Target sequence, the lipoprotein SmpA/OmlA domain-containing protein from a Flammeovirgaceae bacterium: MINHILLYKPNIDKLSTKTFILSIKFKYFAYLVVVLCSCYPTPKVQGFDQNQWEKDLVECNNYRTKQGAPLLINQKDVVLGSNQNEIISLLGSPTKQRLDKRNRKFFFYQLNCENTIELSIRFNAIGAAKEIMIVN

Starting binder sequence, a 115-residue nanobody (VHH): QVQLVESGGGLVQAGGSLRLSCAASGFTFSSYSMAWYRQAPGKEREWVAAIYADDGSTKYADSVKGRFTISRDNAKNTVYLQMNSLKPEDTAVYYCYVALRSVYWGQGTQVTVSA

Predicted structure:
Amino acid sequence: MINHILLYKPNIDKLSTKTFILSIKFKYFAYLVVVLCSCYPTPKVQGFDQNQWEKDLVECNNYRTKQGAPLLINQKDVVLGSNQNEIISLLGSPTKQRLDKRNRKFFFYQLNCENTIELSIRFNAIGAAKEIMIVN
Amino acid sequence: QVQLVESGGGLVQAGGSLRLSCAASGFTFSSYSMAWYRQAPGKEREWVAAIYADDGSTKYADSVKGRFTISRDNAKNTVYLQMNSLKPEDTAVYYCYVALRSVYWGQGTQVTVSA
């Protein structure tokens, strides 16, 4: 459940020693809760069902081809500009990843169980999604 | 940690049978649909069968329909693929799959069907 417990150092310069210790306990407790609940903001794609997207490669109901990918393409303004972690928060881990000669990152998402259609997301050099397209 | 471990592969003559098993751990097995995929040399990985968590219903690729049966035992956290009337075209590495926040599959088990 928890892989990383503490990623944060509190700011404590305003406190006396006793108040400081109590404040540290509160900050570490709140920080731990935030880290446990820490997730990247998910781009809001209207009508997109993440659960159906996740299950489609196991259940093969064509959700990704018939609904999921069209919603992403039709709402690409919501998706473009997102970083890799935000894309993973929306779509899960990519089926495969690729780096090109210029260190630009691609995510590929298999769209059907026959593996004949993919969704490609290209990231620019600073890690922002720049292109989203369906590849046959 | 999610783990899927396939077993039961081997060499069999055409017309024969094999039963594959996939032992699962690291997640609530009974809550998730499971699938079998296979990959023949030089080919893309292809879906073979699924068993749904909500009602236990099953679905099969046309190429295996009537010959293969997927089943599960939630008490043993195990999914099975019974393969009957095997053909040389069924020769592949077989993987079991689960979709959580990521897609997971195991190491695979080799099935070789000789003429």

The site centres on target residues Leu57 to Asn61, where hydrophobic Leu57 and Val58 adjoin acidic Glu59. In the starting binder, Ala35 and Ala99 rest against target Val58, and Trp47 lies on target Cys60 and Cys113. Binder Ser33 and Tyr52 hydrogen-bond to target Glu59 and Asn61, respectively, while binder Tyr37, Tyr52 and Lys59 bond to the backbone of this stretch.

Numbering is sequential along each chain and follows no antibody scheme. All structures and binding effects are computed estimates that remain to be confirmed by experiment. Each design is made from the baseline, the best sequence so far.

## Design 1: position 101

Relative to the baseline, a binder with arginine 101 to asparagine is predicted to bind much worse. This CDR3 arginine only grazes target Glu54, yet the variant cannot be placed reliably on the target. Its length or positive charge may matter near that acidic residue.

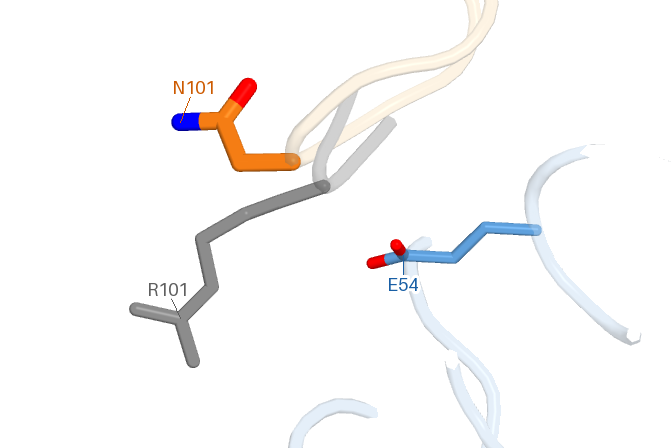
Arginine 101 to asparagine, overlaid on the baseline pose near target Glu54, with the old side chain gray, the new one orange and target residues blue. The close-ups each come from a single predicted structure, whose polar contacts are dashed; the text counts only contacts that most of the models share.

## Design 2: position 50

The modelled effect of alanine 50 to phenylalanine is a large loss of target engagement. Ala50 in CDR2 lightly contacts target Val58, and the variant has no dependable pose. An aromatic ring may be too bulky here.

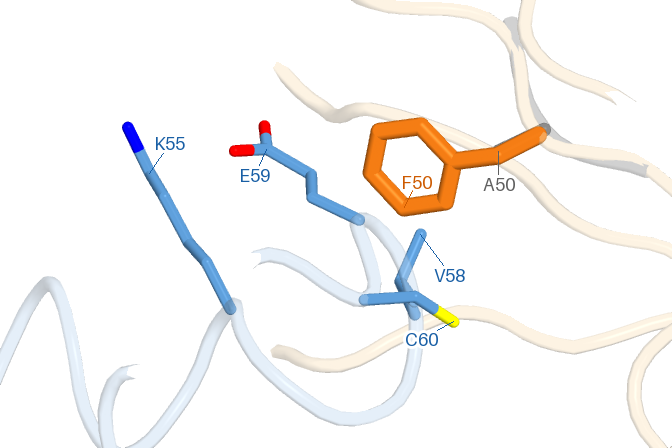
Alanine 50 to phenylalanine, overlaid on the baseline pose near target Val58, Glu59 and Cys60.

## Design 3: position 99

As for alanine 99 to aspartate, the binder ends up with far weaker predicted binding. The CDR3 alanine sits against target Val58, whereas the variant's placement is uncertain. A carboxylate is plausibly unwelcome beside that hydrophobic residue and acidic target Glu54.

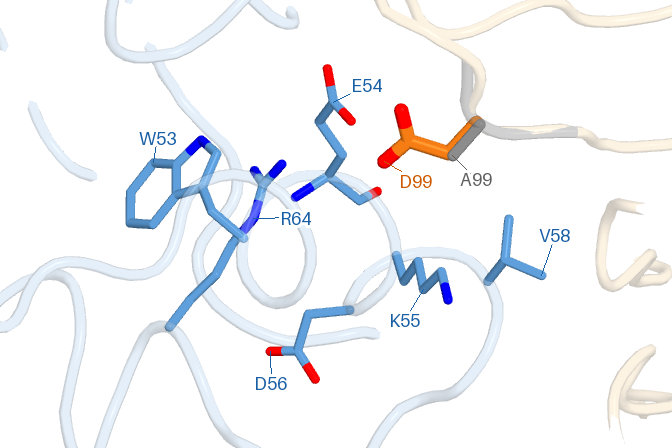
Alanine 99 to aspartate, overlaid on the baseline pose near target Glu54, Asp56 and Val58.

## Design 4: positions 99 and 102

Combining alanine 99 to serine with serine 102 to leucine is expected to weaken binding greatly. In the baseline CDR3, Ala99 meets target Val58 and Ser102 skims target Ser93. No reliable complex emerges, and the two effects cannot be separated.

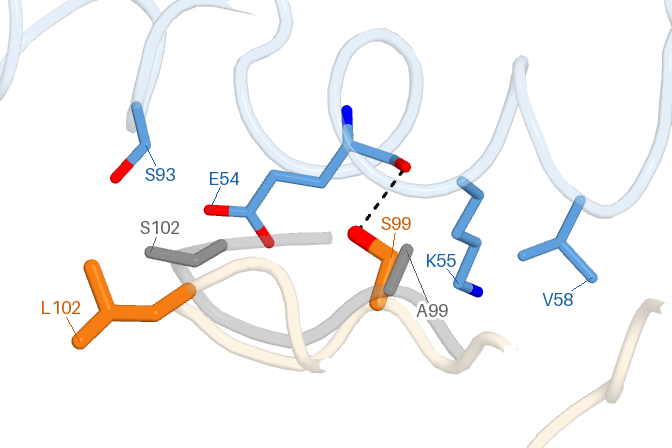
Alanine 99 to serine and serine 102 to leucine, with target Val58 and Ser93.

## Design 5: positions 33 and 34

With serine 33 to asparagine and methionine 34 to glutamine in place, the binder falls far below the baseline in predicted binding. In CDR1, Ser33 hydrogen-bonds to target Glu59, while Met34 hardly reaches target Val58. The variant's pose is unresolved. Residue 34 usually faces the nanobody core, so either substitution could disturb the loop.

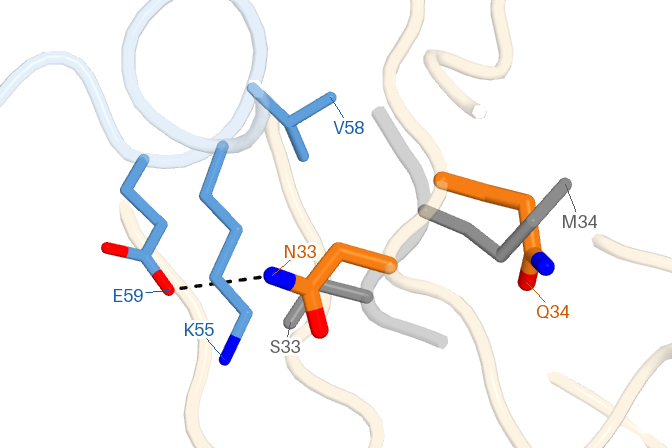
Serine 33 to asparagine and methionine 34 to glutamine, with target Val58 and Glu59.

## Design 6: positions 35 and 101

Compared with the baseline, alanine 35 to tyrosine plus arginine 101 to lysine gives much poorer computed binding. Binder Ala35 fits against target Val58 and binder Arg101 brushes target Glu54, but the variant yields no trustworthy contacts. Crowding by tyrosine is plausible, although the lysine may also contribute.

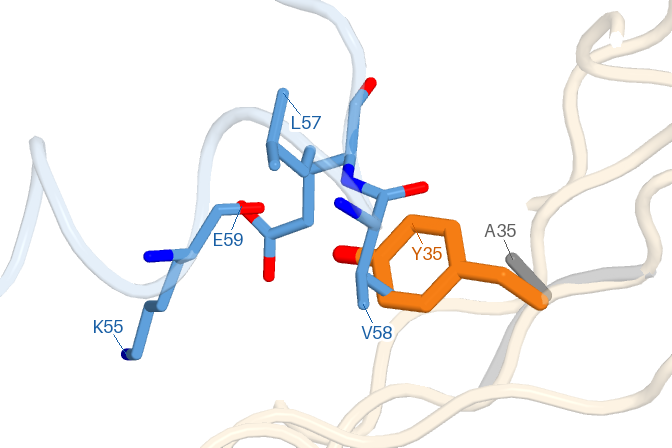
Alanine 35 to tyrosine, overlaid on the baseline pose near target Leu57 and Val58.

## Design 7: positions 52 and 99

The predicted effect of tyrosine 52 to lysine with alanine 99 to asparagine is improved engagement. In CDR2, Lys52 still leans on target Glu59, with a complementary charge, but loses the tyrosine's hydrogen bonds. Asn99 exchanges packing against target Val58 for a hydrogen bond to the backbone of target Glu54.

Binder Tyr97 also settles onto target Leu57 and Val58, and binder Arg101 onto target Glu54, suggesting a better-seated CDR3. Neither substitution is tested alone, and both enter the baseline.

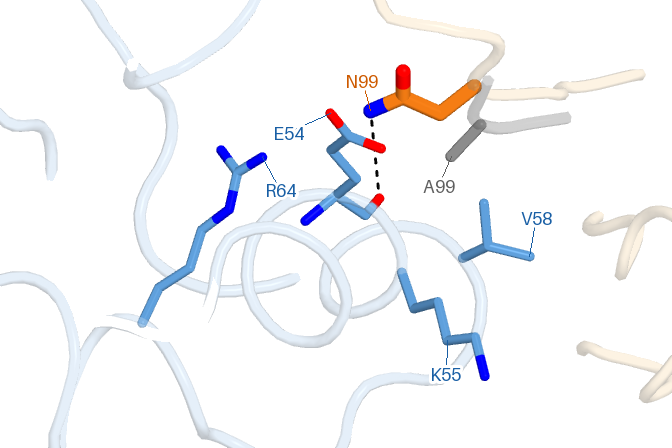
Alanine 99 to asparagine, with target Glu54, Val58 and Arg64.

## Design 8: positions 52 and 101

After lysine 52 to alanine and arginine 101 to serine, modelled binding ends up much worse. In the baseline, Lys52 contacts target Glu59, while Arg101 forms a salt bridge with target Glu54 and bonds to the target backbone at Ile88, Ser89 and Ser93. The variant lacks a credible pose, perhaps because short, neutral side chains cannot replace these interactions.

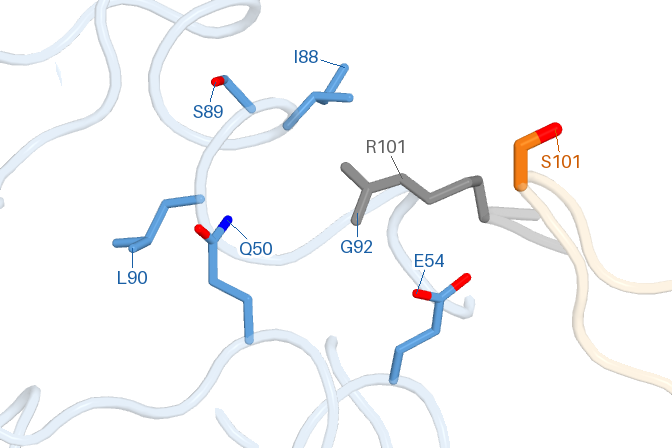
Arginine 101 to serine, with target Glu54, Ile88 and Ser89.

## Design 9: positions 33, 52 and 102

Together, serine 33 to tyrosine, lysine 52 to glutamine and serine 102 to threonine are expected to weaken binding sharply. Binder Ser33 and Lys52 both engage target Glu59, and binder Ser102 hydrogen-bonds to target Ser93. The new complex is too uncertain to interpret, though added bulk and lost charge near Glu59 are possible causes.

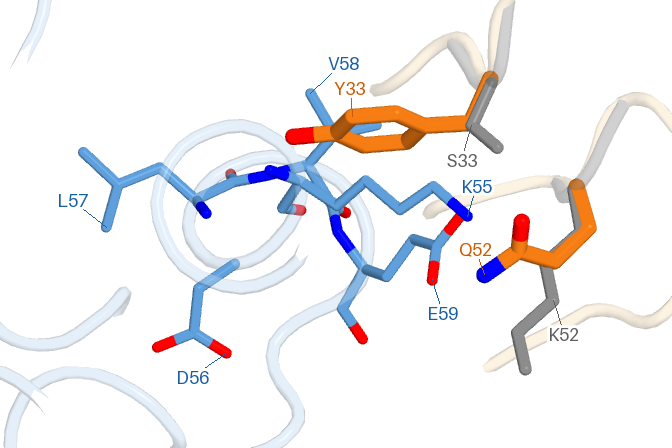
Serine 33 to tyrosine and lysine 52 to glutamine, overlaid on the baseline pose near target Val58 and Glu59.

## Design 10: positions 54, 100 and 102

With aspartate 54 to glutamate, leucine 100 to lysine and serine 102 to alanine, the binder is predicted to outperform the baseline. In CDR2, Asp54 has no stable contact, whereas binder Glu54 forms a salt bridge with target Lys55, presumably through its longer reach. Binder Lys100 comes just within range of target Glu54, and Ala102 gives up the hydrogen bond to target Ser93.

Binder Lys59 gains a hydrogen bond to target Asn61, Arg101 trades packing for a backbone hydrogen bond with target Glu54, and Tyr97 loses its packing. All three substitutions are carried forward, their separate contributions unknown.

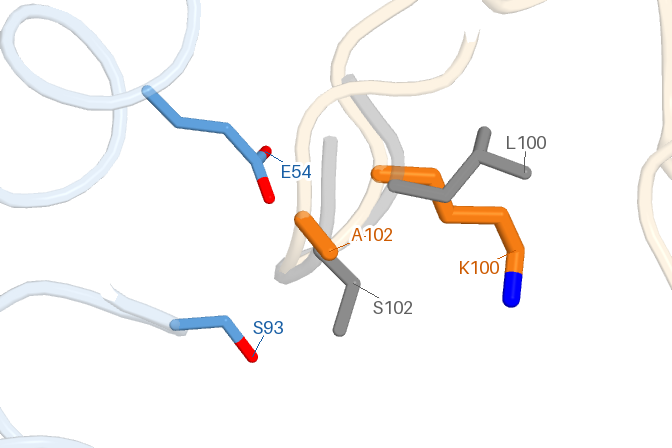
Serine 102 to alanine and leucine 100 to lysine, with target Glu54 and Ser93.

## Design 11: position 97

Relative to the baseline, a binder with tyrosine 97 to methionine is predicted to bind better. The CDR3 tyrosine only skims target Val58, while methionine lies against both Leu57 and Val58. Its flexible, nonpolar chain probably follows this hydrophobic patch more closely than a rigid ring. Met97 joins the baseline.

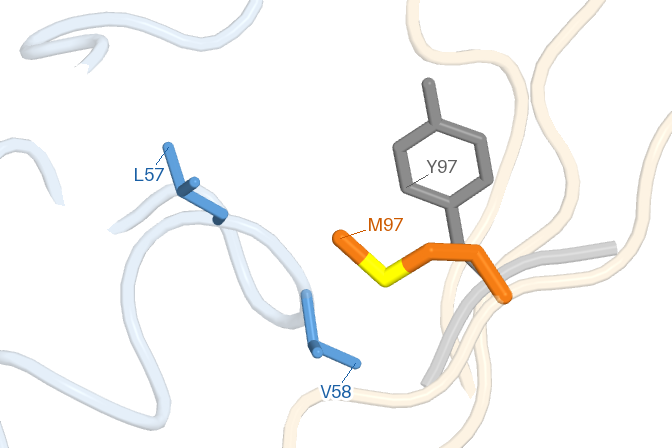
Tyrosine 97 to methionine, with target Leu57 and Val58.

## Design 12: positions 50, 97 and 101

The computed effect of alanine 50 to asparagine, methionine 97 to valine and arginine 101 to tyrosine is reduced engagement. Asn50 bonds to the target backbone at Val58 and Glu59, but Val97 misses target Leu57 and Tyr101 keeps none of the arginine's contacts. The pose shifts, pairing binder Glu44 with target Lys96 and breaking the salt bridge to target Lys55. The gains apparently do not offset the losses.

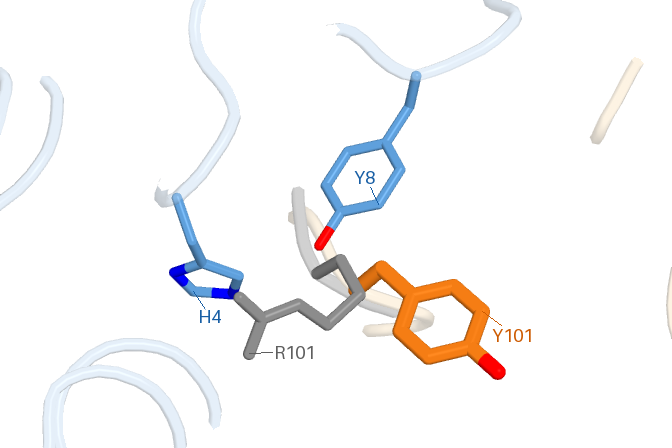
Arginine 101 to tyrosine, with the earlier binder overlaid on the variant's pose near target His4 and Tyr8.

## Design 13: position 33

As for serine 33 to aspartate, predicted binding ends up weaker. Aspartate contacts target Val58 and Glu59 but loses the hydrogen bond to Glu59, and the neighbouring negative charges probably repel. The salt bridge to target Lys55 also disappears.

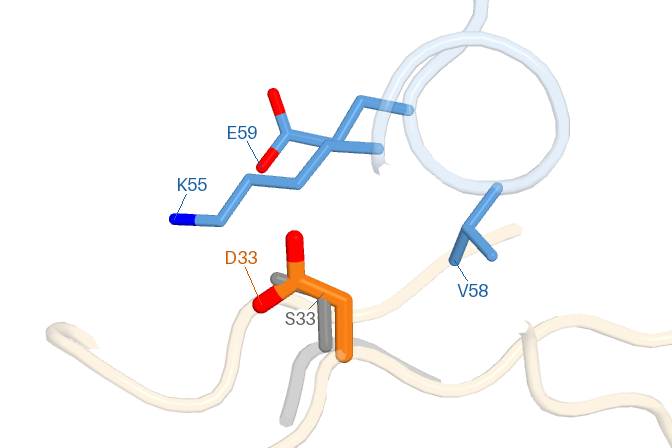
Serine 33 to aspartate, with target Lys55, Val58 and Glu59.

## Design 14: position 33

Serine 33 to histidine is expected to weaken binding greatly. Histidine retains a hydrogen bond to target Glu59 and adds packing against target Lys55 and Val58, so the contacts do not explain the loss.

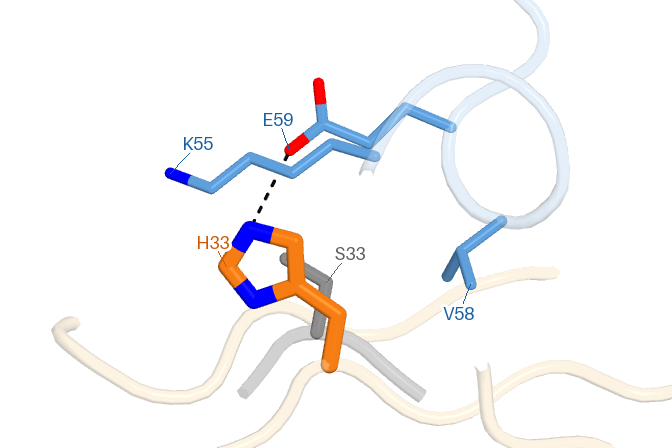
Serine 33 to histidine, with target Lys55, Val58 and Glu59.

## Design 15: positions 59 and 101

With lysine 59 to serine and arginine 101 to leucine, the binder is predicted to fall far short of the baseline. Ser59 in CDR2 loses the lysine's hydrogen bonds to target Glu59, Cys60 and Asn61. Leu101 preserves its main-chain bonds, but its nonpolar side chain cannot bond to target Ile88 and Ser89. The salt bridge to target Lys55 is lost too. Either substitution could account for the decline.

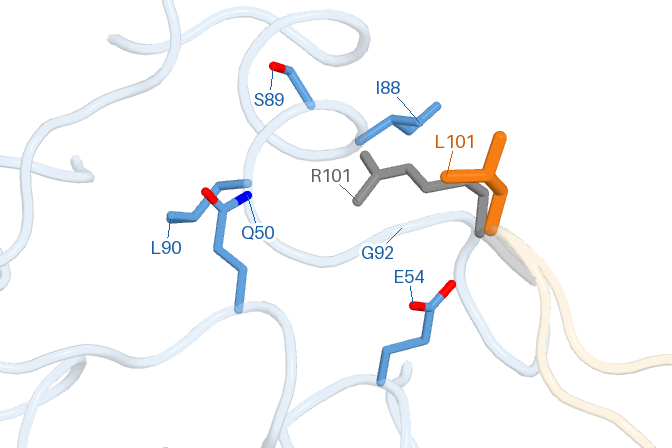
Arginine 101 to leucine, with target Glu54, Ile88 and Ser89.

## Design 16: positions 32 and 102

Against the baseline, tyrosine 32 to isoleucine plus alanine 102 to leucine gives much worse modelled binding. Residue 32 in CDR1 loses a marginal contact with target Glu54, and residue 102 still only grazes target Ser93. These small differences leave the result unexplained.

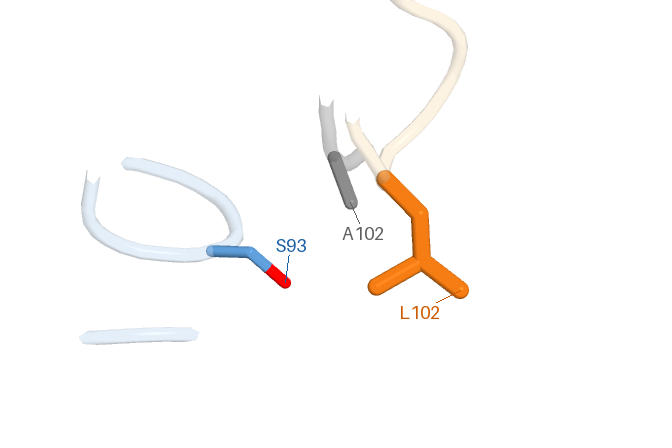
Alanine 102 to leucine, with target Ser93.

## Design 17: position 99

The predicted effect of asparagine 99 to methionine is a large reduction in engagement. Methionine rests on target Glu54 and Val58 but loses the hydrogen bond to the Glu54 backbone. This suggests that a compact hydrogen-bond donor is worth more here than extra hydrophobic contact.

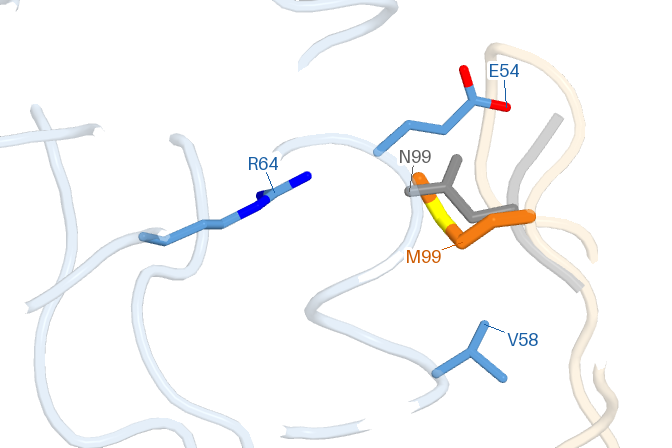
Asparagine 99 to methionine, with target Glu54, Val58 and Arg64.

## Design 18: positions 100 and 102

After lysine 100 to arginine and alanine 102 to proline, computed binding ends up far weaker. The two positions lose their faint contacts with target Glu54 and Ser93, and binder Arg101 loses its main-chain bond to Ser93. Proline may distort CDR3, although its effect is not isolated.

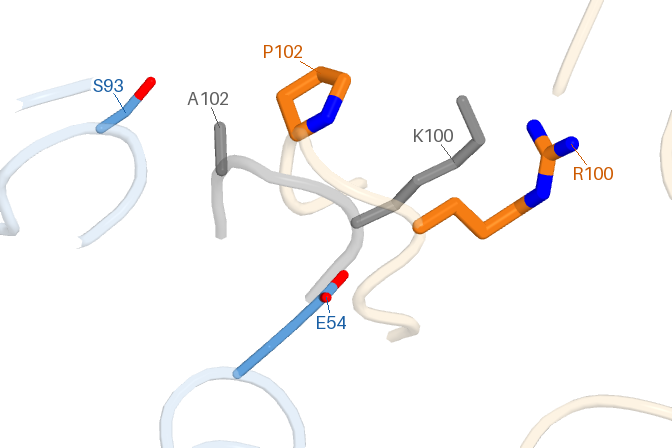
Lysine 100 to arginine and alanine 102 to proline, with target Glu54 and Ser93.

## Final design and target preferences

Design 11 is the best overall, with a confidently modelled interface and much better predicted binding than the start. It carries Lys52, Glu54, Met97, Asn99, Lys100 and Ala102.

Final binder sequence: QVQLVESGGGLVQAGGSLRLSCAASGFTFSSYSMAWYRQAPGKEREWVAAIKAEDGSTKYADSVKGRFTISRDNAKNTVYLQMNSLKPEDTAVYYCMVNKRAVYWGQGTQVTVSA

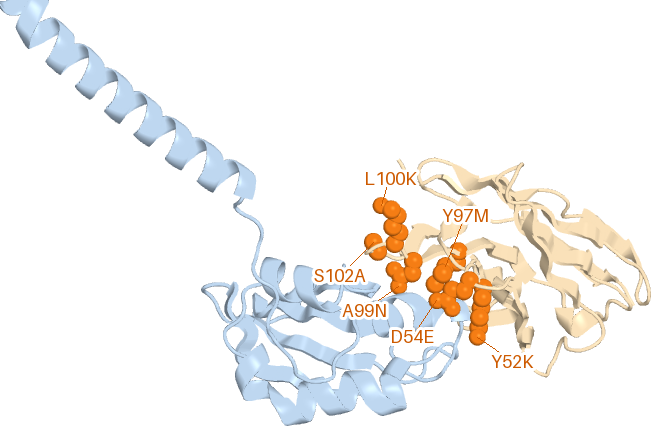
The final complex, with the target pale blue, the binder pale orange and side chains that differ from the start as orange spheres.

The predictions favor a close hydrophobic fit surrounded by hydrogen bonds, many to the target backbone. Flexible Met97 and small Ala35 cover the target's Leu57 and Val58 patch. Framework Tyr37, Glu44 and Trp47 add contacts, but are never varied.

Among polar binder residues, the models favor small Ser33 beside target Glu59, neutral Asn99 at the backbone of target Glu54, and long Arg101 reaching target Ile88 and Ser89. They also support lysines at 52 and 59 near target Glu59, and glutamate at 54 opposite target Lys55, though only through combined substitutions.

The predictions argue against negative charge at binder positions 33 and 99, bulky side chains at 33, 50 and 99, and replacement of Arg101. Less directly, they disfavor tyrosine at 35 and leucine or proline at 102. Extra packing alone is a poor guide, especially when it costs an existing hydrogen bond.